# Design review: a minibinder for an HTH araC/xylS-type protein

The target is an HTH araC/xylS-type domain-containing protein from Bacillota.

Target sequence: MDGYTFNIEKPLLLQMTGKFASPAPDWVHMNRILMDYELFVQTKGRLYIADDREEHVLEEGDFLLMPPRTKQFGYKESDCSFYWLHFTSEEPSCMIPIRDYQPVQHHIFIPHKGRLRGMDKIVIMMKQLQDSLRSYQDSTLGNYMATTILCELYHQSYAADNVSGKKLKQLQLYNDIVDYINWNRFEAVKVSEIADYFGYNSKYLSHLFASVSGVTLKQYIVQQKMEAAAFLLTDTNQTVQEIAMQLGYHDSQHFMKSFKQITHLTPTDFRNAAANRLLYYK

Starting binder sequence: GVSEEQIRKAREAAEIVVDEFYMRDGKDIEFELELLEAVELDEEGERVRFIFKMRDEDGNIAPVVVFRAPDYTIAYISLGGVEYILPFKH

All structures and shifts in binding described here are computed, not measured.

## Round 1: Y72→R/E83→R

Binder Y72 lies against target Q137 and S139 and hydrogen-bonds to the Q137 backbone. Binder E83 pairs its backbone with target K19 and forms a salt bridge with R134. The double change is far inferior by the score and is dropped. No reliable pose emerges, but R83 probably turns attraction to target R134 into repulsion. Losing the tyrosine may also contribute.

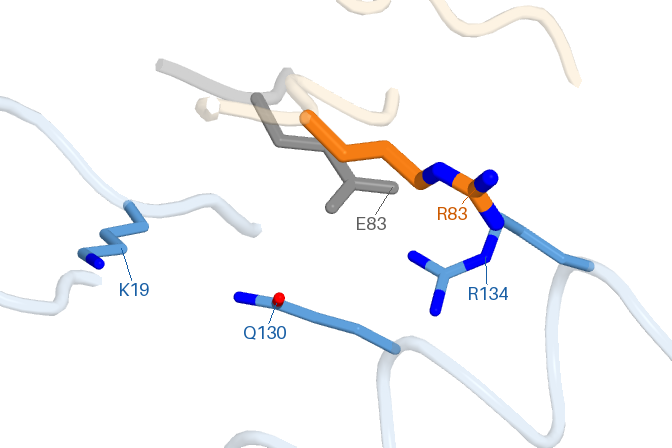
E83→R overlaid on the earlier pose, with the old side chain gray, the new one orange and target K19, Q130 and R134 blue. Only one of the repeated predictions is pictured each time, with dashes for its possible hydrogen bonds; a bond that most other predictions lack is treated as absent in the text.

## Round 2: F67→D/Y72→N

Both binder rings rest on target Q137. The calculation disfavors replacing them, and the starting sequence remains the working design. The variant cannot be placed with confidence; short polar side chains plausibly cover this target loop less well.

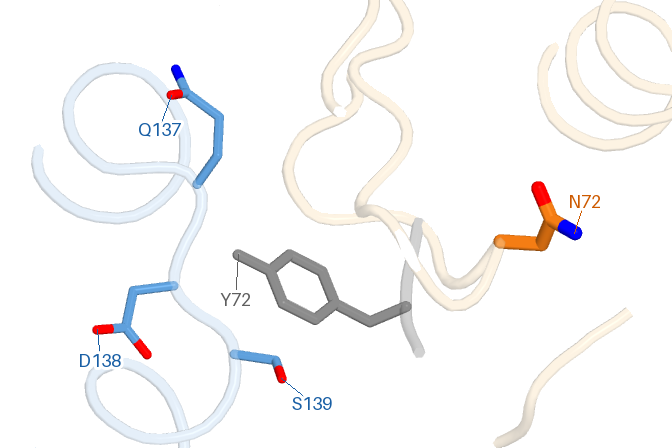
Y72→N overlaid on the earlier pose, beside target Q137, D138 and S139.

## Round 3: Y72→F/Y76→R

Binder Y72 hydrogen-bonds to the backbone of target Q137, while binder Y76 leans on target R134. Changing both is expected to hurt badly, so neither change is kept. The bound arrangement is uncertain. The missing hydroxyl, a positive charge beside target R134, or both could be responsible.

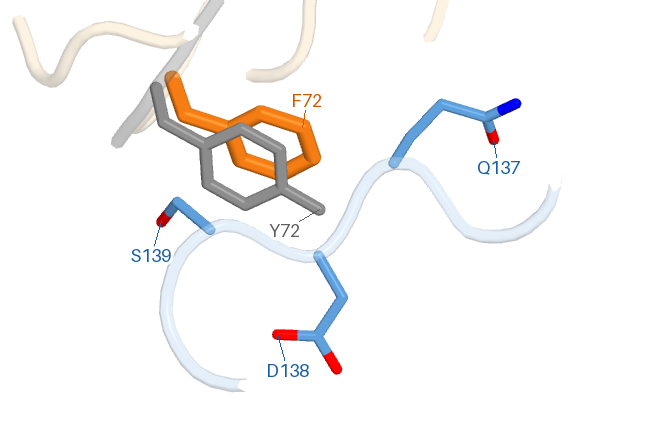
Y72→F with target Q137, D138 and S139.

## Round 4: I74→V/Y84→R

Binder I74 touches target Q137, and binder Y84 meets target W84. The pair is strongly disfavored by the calculation and set aside. There is no dependable model of the complex. A charge beside the target's tryptophan may be costly, though its effect cannot be separated from shortening binder I74.

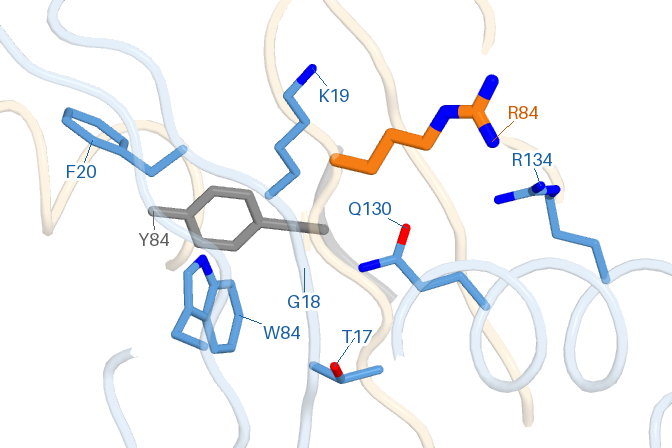
Y84→R overlaid on the earlier pose, with target residues including F20 and W84.

## Round 5: F67→V

Binder F67, on strand 3, contacts target Q137. With valine the score is about level, and the working design keeps F67. V67 still reaches that glutamine, and binder R47 gains a hydrogen bond to it, suggesting that the ring is dispensable.

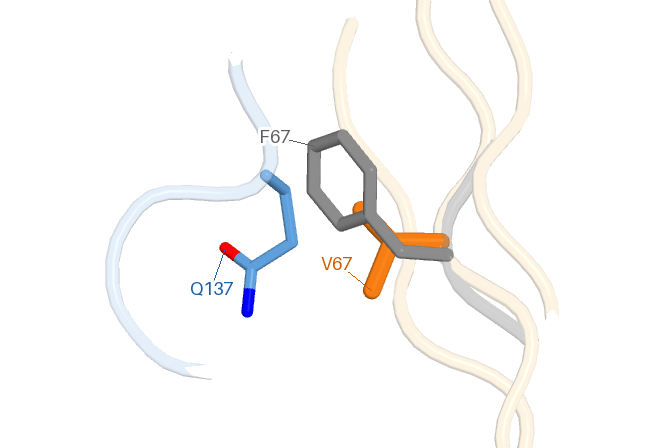
F67→V beside target Q137.

## Round 6: Y76→W

Binder Y76, on strand 4, sits against R134 in a target helix. Tryptophan is superior by the score and enters the working design. It touches the same arginine, so no new partner explains the gain. Its broader ring may offer better packing or a stronger cation–π interaction.

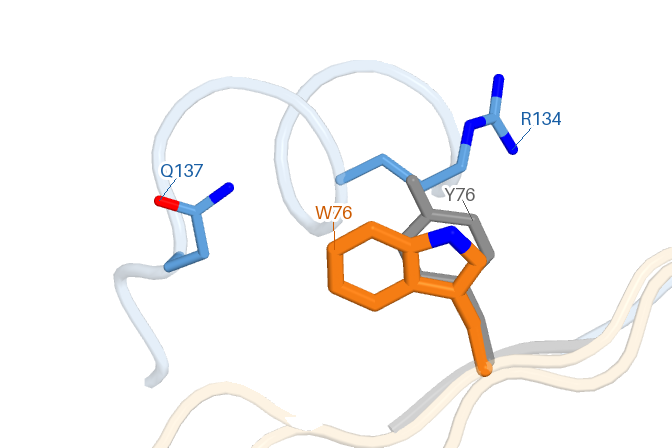
Y76→W with target R134 and Q137.

## Round 7: V82→Y

Binder V82, on strand 5, nestles against target F20 and A21. Tyrosine is expected to hurt considerably, and valine stays. The prediction settles on no clear pose. The larger ring may not fit, or the strand may benefit from a β-branched residue here.

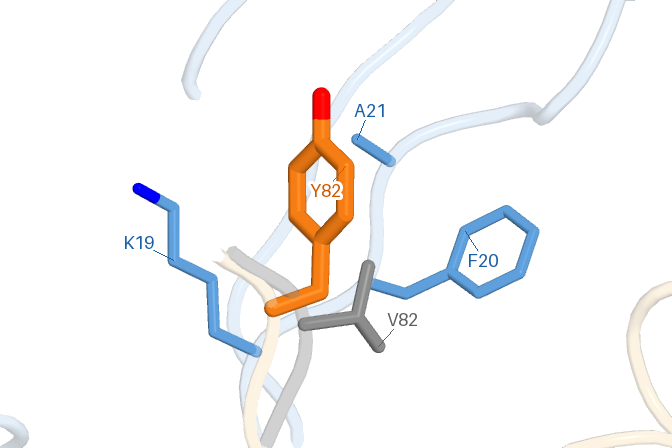
V82→Y beside target K19, F20 and A21.

## Round 8: R24→V

From helix 1, binder R24 contacts target F20, H29, M30, F82 and W84. It hydrogen-bonds to H29, makes a backbone hydrogen bond with W27 and forms a salt bridge with E38, despite the target's positive R32 nearby. Valine is far inferior by the score and is discarded. Its placement is unresolved, but a short, neutral side chain presumably can neither span the aromatic patch nor pair with target E38.

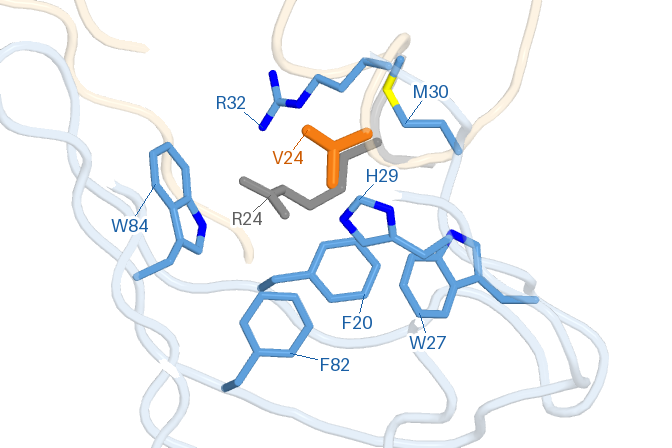
R24→V among target residues including F20, M30, F82 and W84.

## Round 9: E20→S/F67→T

Binder E20 touches target M16 and forms a salt bridge with R32; binder F67 rests on target Q137. The calculation shows no real preference, leaving the working design unchanged. T67 retains its contact, whereas S20 loses the salt bridge and only grazes target M16. That charge pair seems to add little, unless the two changes offset each other.

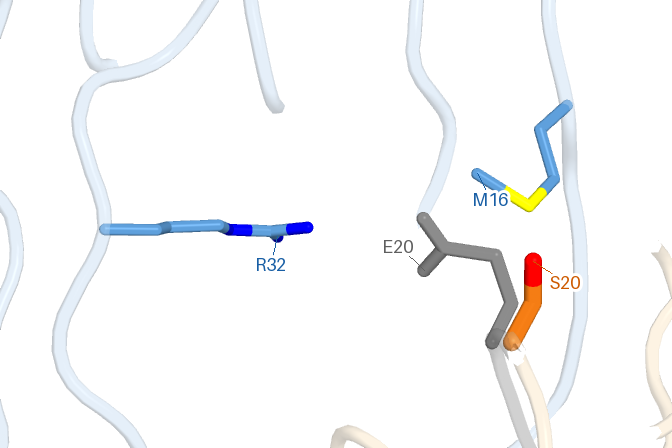
E20→S with target M16 and R32.

## Round 10: P87→I

In the working design, P87 on strand 5 contacts target L14 and L133. Isoleucine is strongly favored by the calculation and is carried forward. It keeps both contacts and adds a backbone-to-backbone hydrogen bond with target Q15. Elsewhere, binder I85 gains packing against target T17, and binder E20 leaves target M16. Proline has no backbone NH, so replacing it likely extends the pairing between binder and target strands while preserving hydrophobic contact.

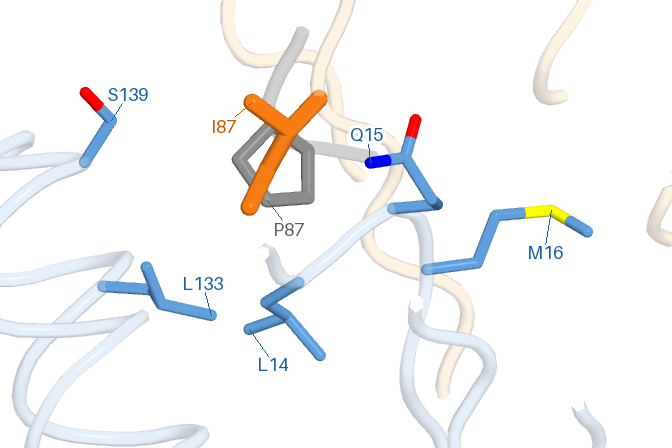
P87→I with target L14, Q15, M16, L133 and S139.

## Round 11: I87→D

Binder I87 bonds to the backbone of target Q15 and lies against L14 and L133. By the score, aspartate is far inferior, so isoleucine remains. No trustworthy pose results. Aspartate also has a backbone NH, which suggests that the penalty comes from putting a charge, and a poor strand former, beside the target's leucines.

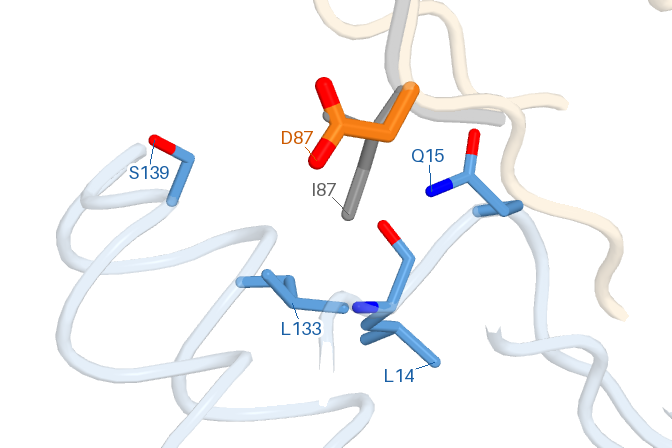
I87→D overlaid on the earlier pose, near target L14, Q15, L133 and S139.

## Round 12: L86→V

Binder L86 leans against target M16. Valine is expected neither to help nor to hurt, and is not adopted. It reaches the same methionine, so a smaller hydrophobic side chain appears sufficient.

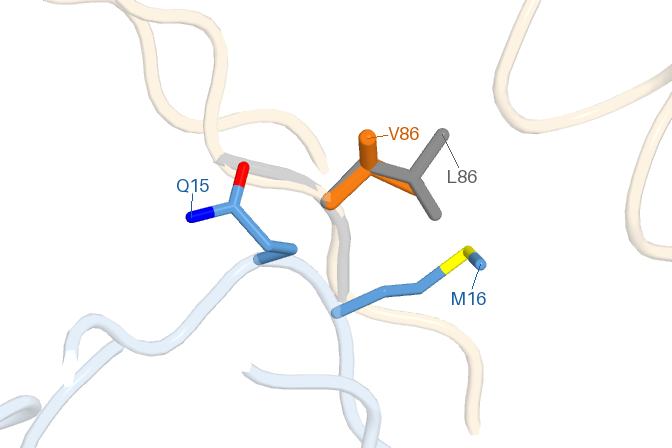
L86→V beside target Q15 and M16.

## Round 13: D25→E

Binder D25, on helix 1, touches P23 in a target loop. The score hardly moves, and D25 stays. Glutamate keeps the proline contact, while binder R24 picks up target W84, a contact that comes and goes between models. A longer acid probably offers the nonpolar proline little more.

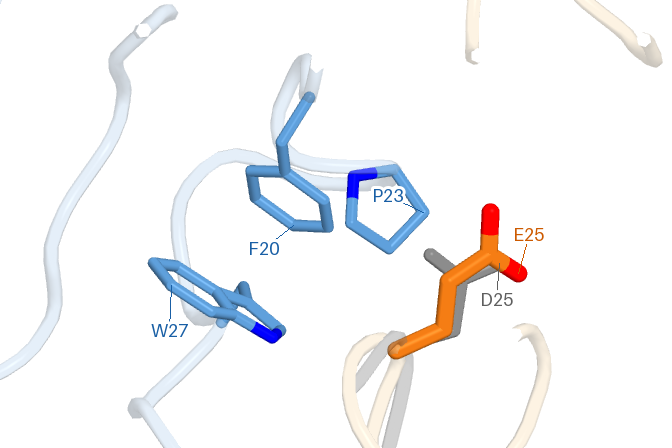
D25→E with target F20, P23 and W27.

## Round 14: R47→N/W76→R

Binder R47, in a loop, has no consistent target partner, while binder W76 now covers target R134 and Q137. The calculation disfavors this pair, and it is dropped. N47 likewise makes no lasting contact, and R76 retains only target R134. Binder V82 loses target A21, although binder E20 and R24 gain target M16 and W84, respectively. Swapping a ring for a like charge beside the target's arginine is the likelier cause, but the round does not isolate it.

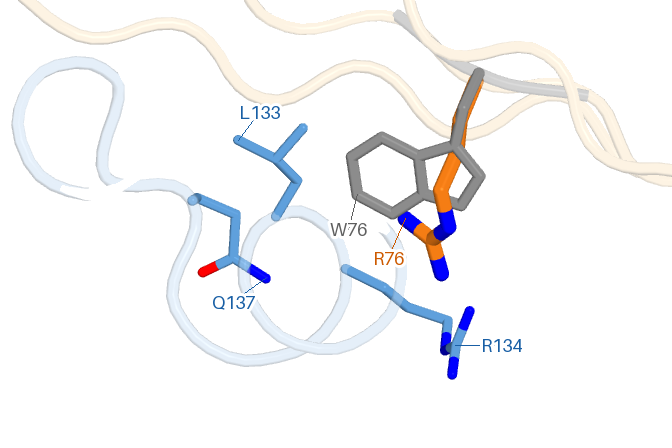
W76→R beside target L133, R134 and Q137.

## Round 15: I85→Q

Binder I85 pairs its backbone with target T17 and fits against T17, Q130 and L133. Glutamine is expected to hurt severely and is not kept. The model gives no firm placement. The backbone bond remains chemically possible, so the loss probably reflects a polar side chain where the target's strand and helix call for nonpolar packing.

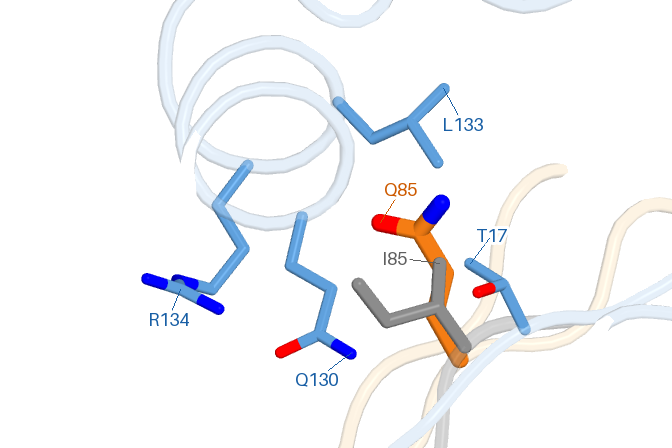
I85→Q overlaid on the earlier pose, with target T17, Q130, L133 and R134.

## Round 16: D25→L/Y84→V

Binder D25 contacts target P23, and binder Y84 contacts target W84. Together the changes are expected to help, and both join the working design. Each position keeps its partner, with L25 adding target F20 and V84 adding target M16. Binder R24 trades its hydrogen bond to target H29 for one to H86, and its contact with target F82 for W84. Binder E20 regains target M16, while binder I87 loses target L133. Wider hydrophobic coverage plausibly explains the gain, though neither change can be credited alone.

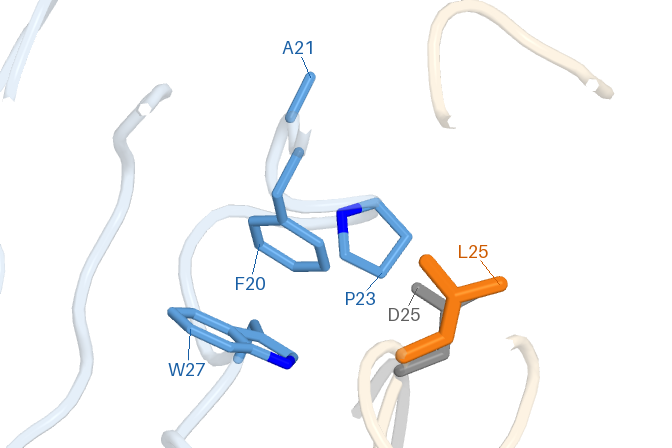
D25→L with target F20, A21, P23 and W27.

## Final design: D25→L/Y76→W/Y84→V/P87→I

The best design of the series is far superior to the start by the score, and its interface is predicted with confidence.

Final sequence: GVSEEQIRKAREAAEIVVDEFYMRLGKDIEFELELLEAVELDEEGERVRFIFKMRDEDGNIAPVVVFRAPDYTIAWISLGGVEVILIFKH

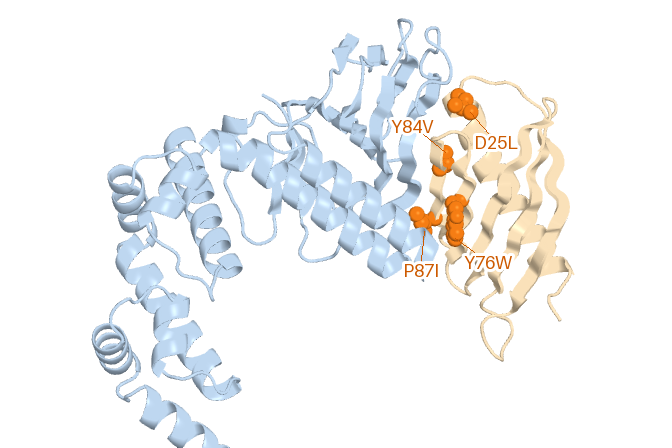
The final complex, with the target pale blue, the binder pale orange and side chains that differ from the start as orange spheres.

## What the predictions favor

The predictions favor a binder strand whose positions 83, 85 and 87 pair with the backbone of target K19, T17 and Q15. Its preferred side chains are mostly compact and hydrophobic: valine at 82, isoleucine at 85 and 87, and leucine or valine at 86. Binder V84 and L25 are favored as a pair.

On helix 1, binder R24 appears to be the anchor, spanning the target's aromatic patch and pairing with its E38. Target R134 is best served by the ring of binder W76 and the charge of binder E83. Binder Y72 is worth retaining beside target Q137, although it and E83 are tested only in double changes. Binder positions 20 and 67 look tolerant of smaller neutral residues.

The calculations argue against a bulky ring at binder position 82, a polar residue at 85, proline or an acid at 87, and a short hydrophobe at 24. Every variant with arginine at 72, 76, 83 or 84 is also disfavored, though always alongside a second change.